Substitutions in an antibody Fv against Brassica BnaC03g49230D

The target was the Brassica protein BnaC03g49230D, possibly just one domain of it.

Target sequence: MGANINWKKHVWNLDCAPKVKHFSWKVLKRALPVGERLVERHINADPKCKRCGENESITHLLFHCQFAQKVWLLAPFVTDVDFRGIIDLLASWPSLCSQKCSPPTGISSGALFPWILWVLWKARNKFVFEGFSATPEDTLSSAIGLAREWSTSSKPDQMQLGAKMLMLQD

Starting Fv, numbered sequentially along each chain: VH: QVQLQQSGAELVKPGASVKISCKASGVDFTENDMNWVKQRPGKGLEWIGQIDPERGYTNYNGKFKGKATLTADKSSSTAYMQLSSLSSEDSAVYFCAREPDDPFLFALAYWGQGTSVTVSS VL: DIQMTQTTSSLSASLGDRVTISCRASQDIDSDLNWYQQKPDGTVKLLIYYASTLESGVPSRFSGSGSGTDYSLTISNLEQEDIATYFCQQDEDYPLTFGGGTKLEIK

Structure prediction before any mutation:
Amino acid sequence: MGANINWKKHVWNLDCAPKVKHFSWKVLKRALPVGERLVERHINADPKCKRCGENESITHLLFHCQFAQKVWLLAPFVTDVDFRGIIDLLASWPSLCSQKCSPPTGISSGALFPWILWVLWKARNKFVFEGFSATPEDTLSSAIGLAREWSTSSKPDQMQLGAKMLMLQD
Amino acid sequence: QVQLQQSGAELVKPGASVKISCKASGVDFTENDMNWVKQRPGKGLEWIGQIDPERGYTNYNGKFKGKATLTADKSSSTAYMQLSSLSSEDSAVYFCAREPDDPFLFALAYWGQGTSVTVSS
Amino acid sequence: DIQMTQTTSSLSASLGDRVTISCRASQDIDSDLNWYQQKPDGTVKLLIYYASTLESGVPSRFSGSGSGTDYSLTISNLEQEDIATYFCQQDEDYPLTFGGGTKLEIK
């Protein structure tokens, strides 16, 4: 278990929107040993995945479900990583943060994977609560689009100066 | 069976500090964040912040940075909020609130009974 | 910060009435909208999460709707126990923010 996550480096300094950073924080906290949790009566008394019927843990939702596996297999990472083999998310997280995207995407190292987690979560919620069935292809495309949009609009000091000059012209 | 039991009402002088507690039972204290919410009389609710009881990491509403300090004691399943440099604007009821252990729900399903803090000269 | 607005601060209605309480977000919150009830004794409980999903144990006369920036809570067949203040709250982004509340009174 020796999971000494560098929270500043691996969560708070991720190249993504603050809401995605906070989602990542919640994901990591809830991926830790679930088998020892107290059972609570709440809105979802049956923790089965609505897509496939397996027990729906955070790691199932994000990695092991067939839907998630298809999204990760489509993802444009340079190195072949077996996302299906992720068992201990906390131990795997630093490697995820260092994953490089294929050069045509224009997305920097570590910038895509948090958006994939985010869109998997949003797609699951729309499916469960609204009955909307996104495809893995569209889900991945959404993550890539969000990552690119964030990268071009949020570059810190350099973009902030240039963006201010452009905004004043508008 | 989940219960969040808060400490009793506090009457304090301006400039002082107060520390209120929230003890969780019926739940694994370290599984989720503890949140704190302020309600001034006749006003709405303001989220103060949250703490990860396992690791001590906090996320504050910027409005309350420097005013509130969140801590947690795993061994007693108790979260604490300290309010410093108290003034009349700090007179309010303070709630602790918690997400359920359901990994897919982030809404505040469990609430303490509230702790009244009155700052008087 | 995402601002949540409940323009109606208080409502009066008769037992058996149907009441709708509105909530508007300053930006699209993608249905990440919760509703809370605060009874006169100060106790708070969750009624609805993700805009329209009823919390366990909440009577079916409560319902939620909306998307994007506009959301509402509807209470059908008002009962005496529904005297409370109702708050919307978004959990799309931090800081978490609440609406100003709508106090419901029975005539």

All structures and binding effects here came from prediction, with none measured in a lab.

The first design combined heavy-chain Pro103Ser + light-chain Glu55Asp. The proline in CDR-H3 had rested against target Arg30 and Ile58, while the CDR-L2 glutamate had no consistent partner. The pair was predicted to be harmless, and the starting Fv was kept. Neither new residue held a contact, so the proline's packing seemed dispensable.

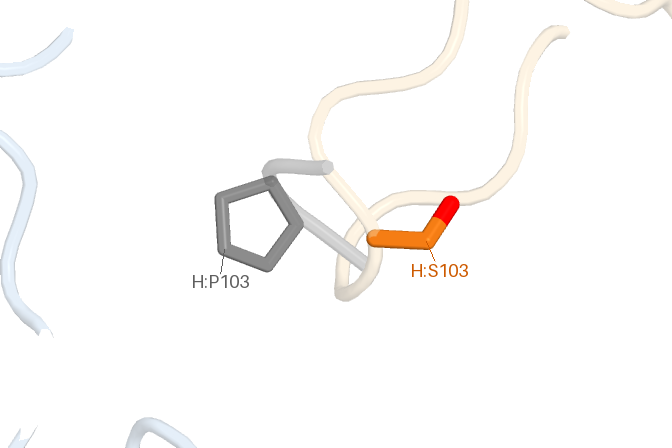
Heavy-chain Pro103Ser, with the old binder overlaid on the new pose, the old side chain gray and the new one orange; target residues are blue in close-ups, but none was near enough to draw here. Each close-up shows one of several predicted models, with close polar atoms joined by dashes; the description keeps to bonds found in a majority of the models.

Heavy-chain Pro103Tyr + light-chain Asp30Leu replaced the same proline and a CDR-L1 aspartate that formed salt bridges with target Lys122 and Lys126. This design was a poorer predicted binder and was dropped. The binder sat differently, with the tyrosine against target Arg30 and Ile58 and a backbone hydrogen bond to that arginine. The leucine still touched Lys122 but could not pair with its charge, which may explain the loss.

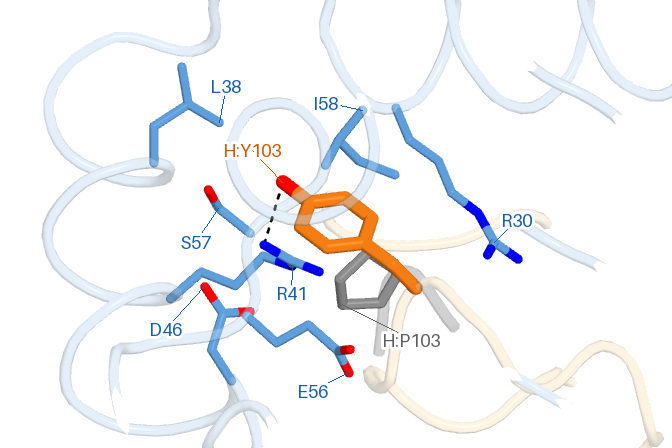
Heavy-chain Pro103Tyr, with target residues including Arg30, Leu38, Arg41 and Ile58.

Next came heavy-chain Phe104Leu + Leu105Arg, both in CDR-H3. Phe104 had lain against target Glu56, Ile58, Leu61, Trp121 and Arg124, and Leu105 had no regular contact. The predicted effect was neutral, so neither was adopted. In an altered pose, Leu104 kept only Glu56 and Arg124, and the new arginine grazed target Arg30. A large aromatic ring at 104 apparently was not essential.

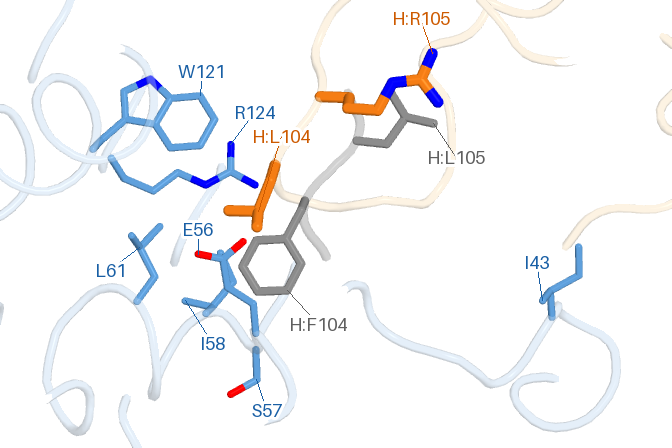
Heavy-chain Phe104Leu + Leu105Arg, with target residues including Glu56, Ile58, Trp121 and Arg124.

Heavy-chain Leu105Asn + Tyr110His changed two CDR-H3 residues that had no steady hold on the target. In silico it performed about like the starting Fv, which remained the best design so far. Asn105 only brushed target Arg30, and His110 found no partner. As the binder moved, heavy-chain Asp102 gained a backbone hydrogen bond to Arg30 and light-chain Tyr49 left target Phe129, perhaps an even trade.

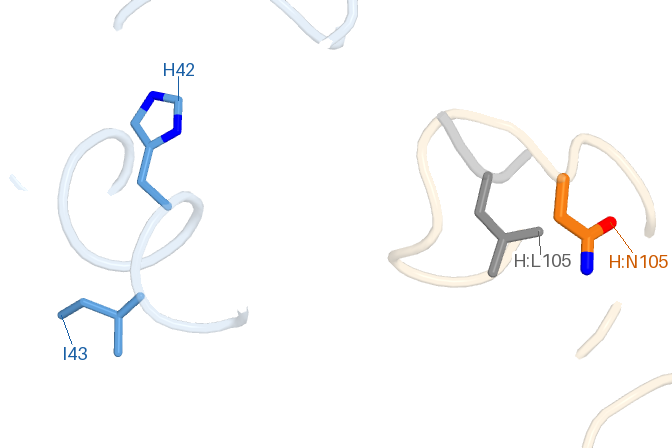
Heavy-chain Leu105Asn, with target His42 and Ile43.

Heavy-chain Leu105Gln + light-chain Ser56Ile + light-chain Asp93Leu followed. Of the old residues, only Asp93 in CDR-L3 had a lasting contact, with target Lys19. The predicted effect was strongly negative, and the design was discarded. The complex was too uncertain for its contacts to be read. Removing an acid beside a lysine was a plausible cause, but it could not be separated from the other substitutions.

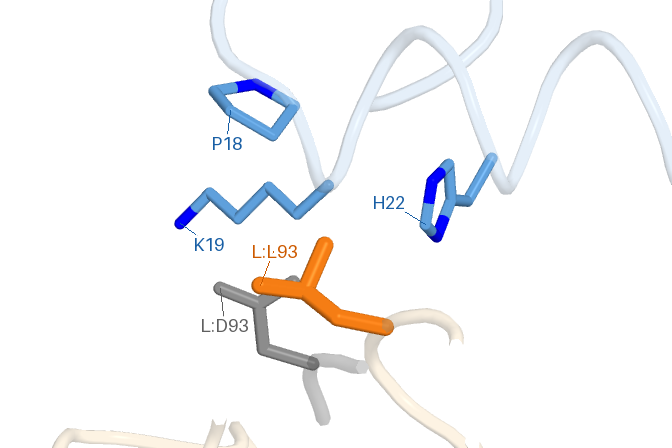
Light-chain Asp93Leu, with target Pro18, Lys19 and His22.

Another design carried heavy-chain Asp28Lys + light-chain Tyr49Phe + light-chain Tyr50Asp. Asp28 in CDR-H1 had skimmed target Glu36, Arg37 and Leu38. Framework Tyr49 had leaned on target Phe129, while Tyr50 in CDR-L2 covered Asn125, Phe129 and Glu130 and hydrogen-bonded to that glutamate. This design badly underperformed in silico and was set aside. No reliable pose emerged, but an aspartate at 50 would remove aromatic packing and put a negative charge near Glu130, making it a reasonable suspect.

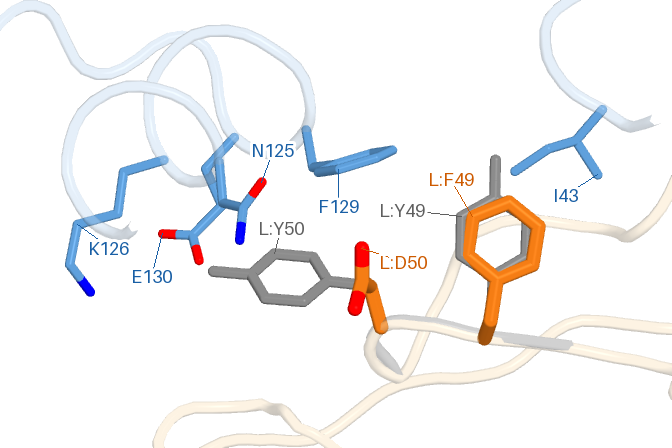
Light-chain Tyr50Asp + Tyr49Phe, overlaid on the earlier design's pose, with target residues including Asn125, Phe129 and Glu130.

In heavy-chain Glu31Arg + Arg55Ile, the old CDR-H1 glutamate had formed a salt bridge with target Arg37, and the old CDR-H2 arginine had touched target Trp7. The pair was predicted to strengthen binding and became the best design so far. Arg31 hydrogen-bonded to the backbone of target Lys29, although it sat near the like charge of Arg37. Ile55 nestled against target Trp7, Trp12 and Trp25, a cluster well suited to a nonpolar side chain. Heavy-chain Gln50 also reached target His22. Either substitution could have driven the gain.

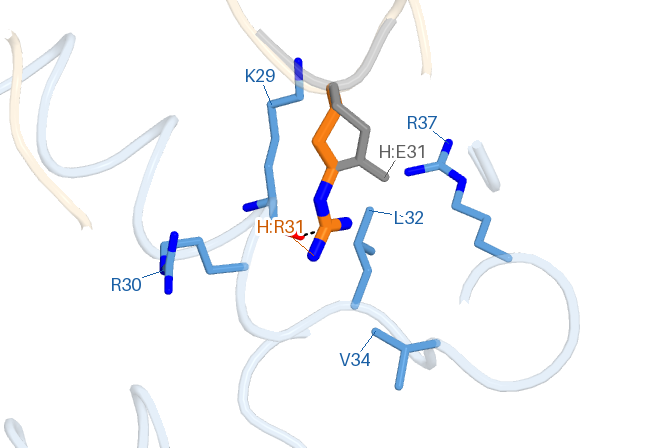
Heavy-chain Glu31Arg, with the old binder overlaid on the new pose and target residues including Lys29, Arg30 and Arg37.

On that background, heavy-chain Arg31Glu + Ile55Asn + Phe104Ile changed both new residues and the phenylalanine, which now lay among target Phe23, Lys26, Val27, Arg30, Ile58 and Trp121. The result was a much poorer predicted binder and was rejected. Glu31 recovered the Arg37 salt bridge but lost Lys29, Asn55 scarcely reached Trp12 and Trp25, and Ile104 touched only Trp121 and Phe129. The salt bridge apparently could not make up for the lost hydrogen bonding and nonpolar packing.

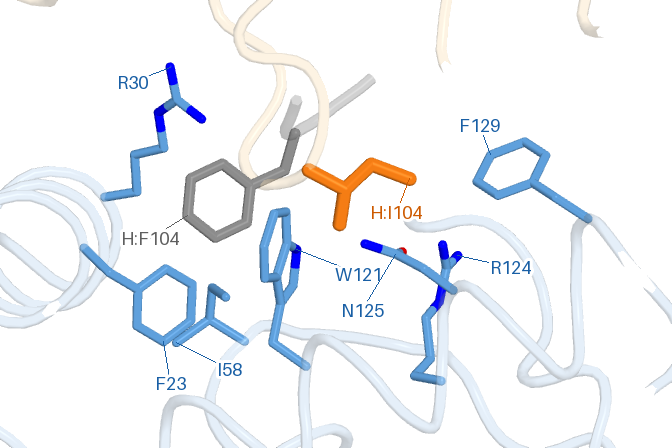
Heavy-chain Phe104Ile, with target residues including Phe23, Trp121 and Phe129.

Heavy-chain Phe106His + light-chain Asp30Glu altered a CDR-H3 ring lying against target Lys19, Phe23, Lys26 and Trp121, plus the aspartate paired with Lys122 and Lys126. Predicted binding hardly moved, and the design was not taken forward. His106 retained Phe23 and Trp121, while Glu30 kept the Lys122 salt bridge. Preserving a ring and a negative charge was probably enough.

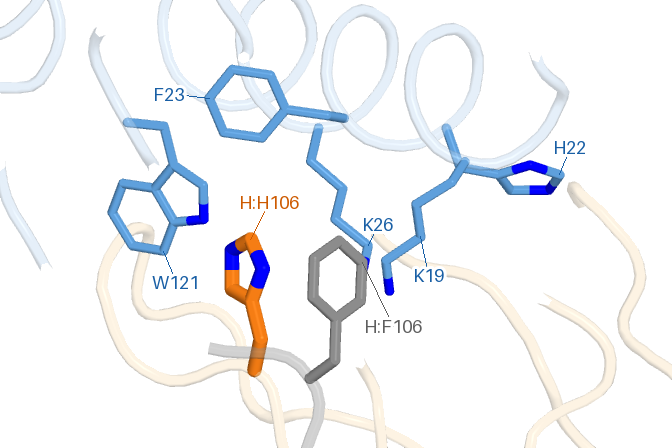
Heavy-chain Phe106His, with target Lys19, His22, Phe23, Lys26 and Trp121.

Heavy-chain Arg31Lys + Asp102Lys replaced the arginine bonded to target Lys29 and a CDR-H3 aspartate at the fringe of target Arg30. The predicted effect was negative, so both were left behind. The binder settled differently, and Lys102 made a backbone hydrogen bond to Arg30, but Lys31 merely brushed Lys29 and Val34. Lysine may have lacked arginine's hydrogen-bonding reach, and the charge reversal at 102 may have suited this basic surface poorly.

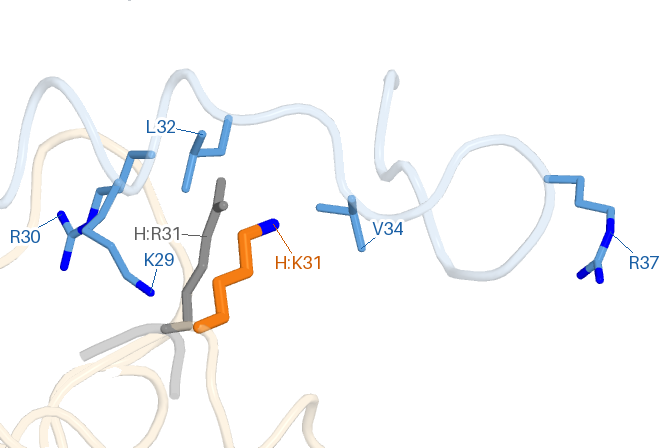
Heavy-chain Arg31Lys, with target residues including Lys29, Val34 and Arg37.

Heavy-chain Phe104Met + light-chain Thr53Val changed the phenylalanine by target Phe23, Val27 and Trp121, and a CDR-L2 threonine in faint contact with target Phe129. These substitutions were predicted to be harmless, without displacing the best design so far. Met104 lay against target Leu61, Trp121 and Arg124, and Val53 met Phe129 more fully. Position 104 again seemed able to accept another nonpolar shape.

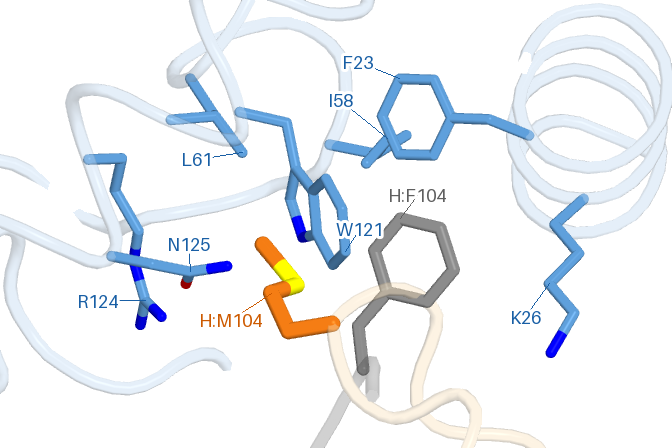
Heavy-chain Phe104Met, with target residues including Leu61, Trp121 and Arg124.

Heavy-chain Pro103Ser + Leu105Phe came next. By this stage Pro103 had no persistent contact, and Leu105 only skirted target Trp121, Asn125 and Phe129. The design outperformed the best design so far in silico and took its place. Phe105 pressed against those same target residues, whereas Ser103 just grazed Lys26 and Arg30. The larger ring meeting an aromatic patch was the likelier explanation, though the serine could have helped by loosening the loop.

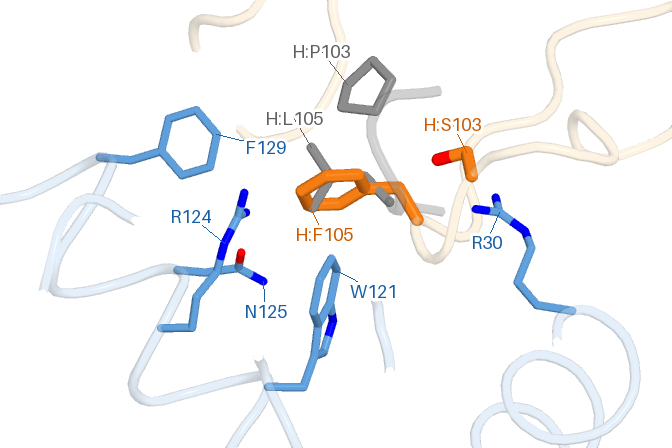
Heavy-chain Leu105Phe + Pro103Ser, with target residues including Trp121, Asn125 and Phe129.

Heavy-chain Arg31Lys + Phe105Leu then exchanged the arginine bonded to the backbone of target Lys29 and the ring against Trp121, Asn125 and Phe129. It was predicted to weaken binding sharply and was abandoned. Lys31 lost the hydrogen bond, and Leu105 kept just a faint touch on Trp121. Both changes looked conservative, yet each seemed to remove a specific interaction, and their shares of the loss were unknown.

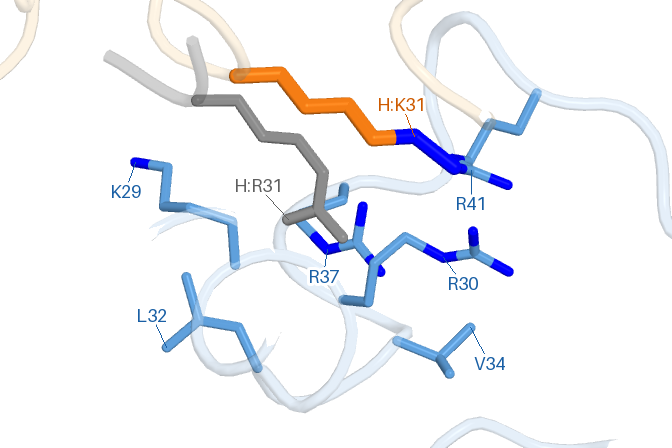
Heavy-chain Arg31Lys, with target residues including Lys29, Arg30, Arg37 and Arg41.

Heavy-chain Asp33Gly + Asp52Lys + Asp102Pro removed three acids. Asp33 in CDR-H1 had hydrogen-bonded to target His22, and Asp52 in CDR-H2 to Trp12, with both touching Trp25. Asp102 had a salt bridge to target Arg41 and a backbone hydrogen bond to Arg30. This design underperformed in silico and was not retained. Gly33 and Pro102 made only marginal contact. Lys52 stayed against the tryptophans and bonded to His22, but heavy-chain Gln50 and light-chain Tyr94 lost that histidine. Disrupted polar contacts and added positive charge could both have contributed.

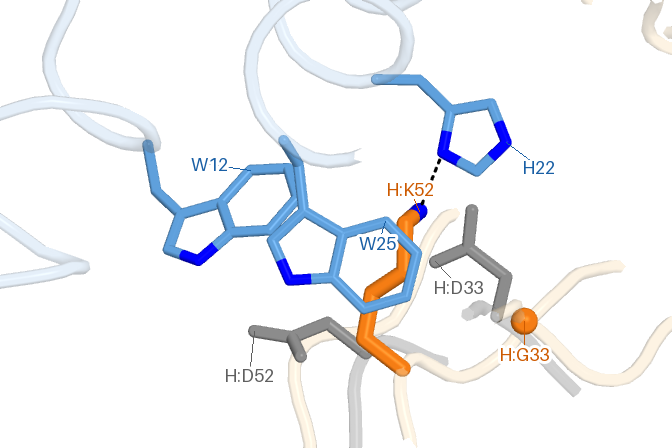
Heavy-chain Asp52Lys + Asp33Gly, with target Trp12, His22 and Trp25.

In heavy-chain Asn32Ser + Pro100Asp + Phe104Leu, the CDR-H1 asparagine had hydrogen-bonded to target Lys26, the CDR-H3 proline had no stable partner, and the phenylalanine had touched target Phe23, Lys26, Val27, Arg30, Ile58 and Trp121. The combination was predicted to be helpful and was adopted. Ser32 hydrogen-bonded to target Arg30, which also gained backbone hydrogen bonds with heavy-chain Arg31, Asp100, Asp101 and Ser103. Leu104 retained Phe23, Lys26, Val27 and Trp121. The smaller leucine may have let the loops close around Arg30, but no substitution was tested alone.

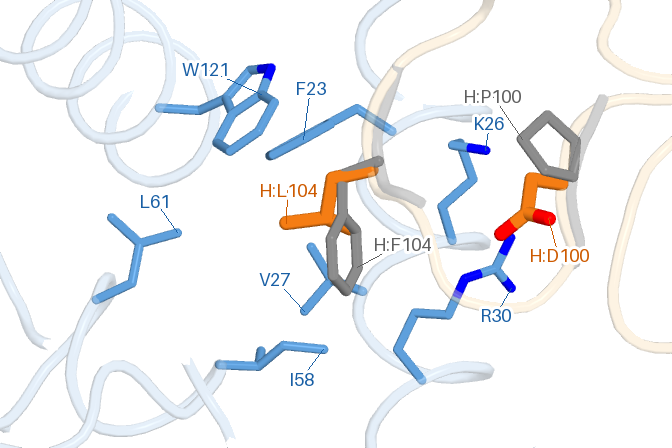
Heavy-chain Phe104Leu + Pro100Asp, with target residues including Phe23, Lys26, Arg30 and Trp121.

That design was the best overall, a far better predicted binder than the start, with a confidently modelled interface. It carried heavy-chain Glu31Arg + Asn32Ser + Arg55Ile + Pro100Asp + Pro103Ser + Leu104 in place of phenylalanine + Leu105Phe, and an unchanged light chain.

Final sequence: VH: QVQLQQSGAELVKPGASVKISCKASGVDFTRSDMNWVKQRPGKGLEWIGQIDPEIGYTNYNGKFKGKATLTADKSSSTAYMQLSSLSSEDSAVYFCAREDDDSLFFALAYWGQGTSVTVSS VL: DIQMTQTTSSLSASLGDRVTISCRASQDIDSDLNWYQQKPDGTVKLLIYYASTLESGVPSRFSGSGSGTDYSLTISNLEQEDIATYFCQQDEDYPLTFGGGTKLEIK

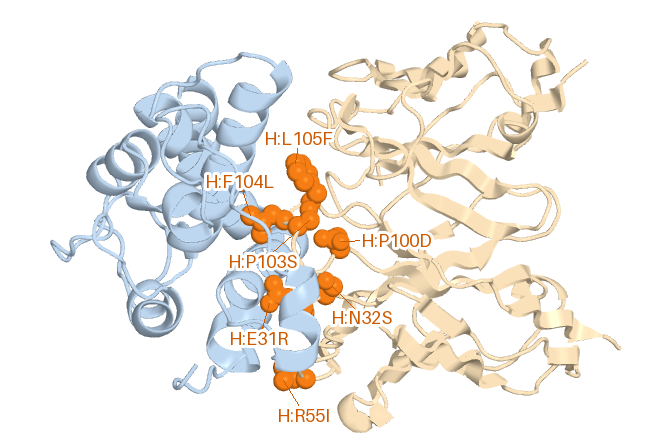
The final complex, with the target pale blue, the binder pale orange and side chains that differ from the start as orange spheres.

For this target, the predictions favored nonpolar side chains against its aromatic patches: isoleucine at heavy-chain 55 by target Trp7 and Trp12, phenylalanine at heavy-chain 105 by Trp121, Asn125 and Phe129, leucine at heavy-chain 104 and a ring at 106 by Phe23, and tyrosine at light-chain 50 by Phe129 and Glu130. Around target Lys29 and Arg30 they favored hydrogen bonding, from arginine at heavy-chain 31, serine at 32 and the CDR-H3 backbone. They also favored keeping acids at heavy-chain 33 and 52 by target His22 and Trp12, at heavy-chain 99 by Lys26, and at light-chain 30, 32 and 92 by Lys122.

Although every substitution was tested in combination, the predictions argued against lysine at heavy-chain 31, a small polar residue at heavy-chain 55, an acid at light-chain 50, and stripping acids from beside the target's basic surface.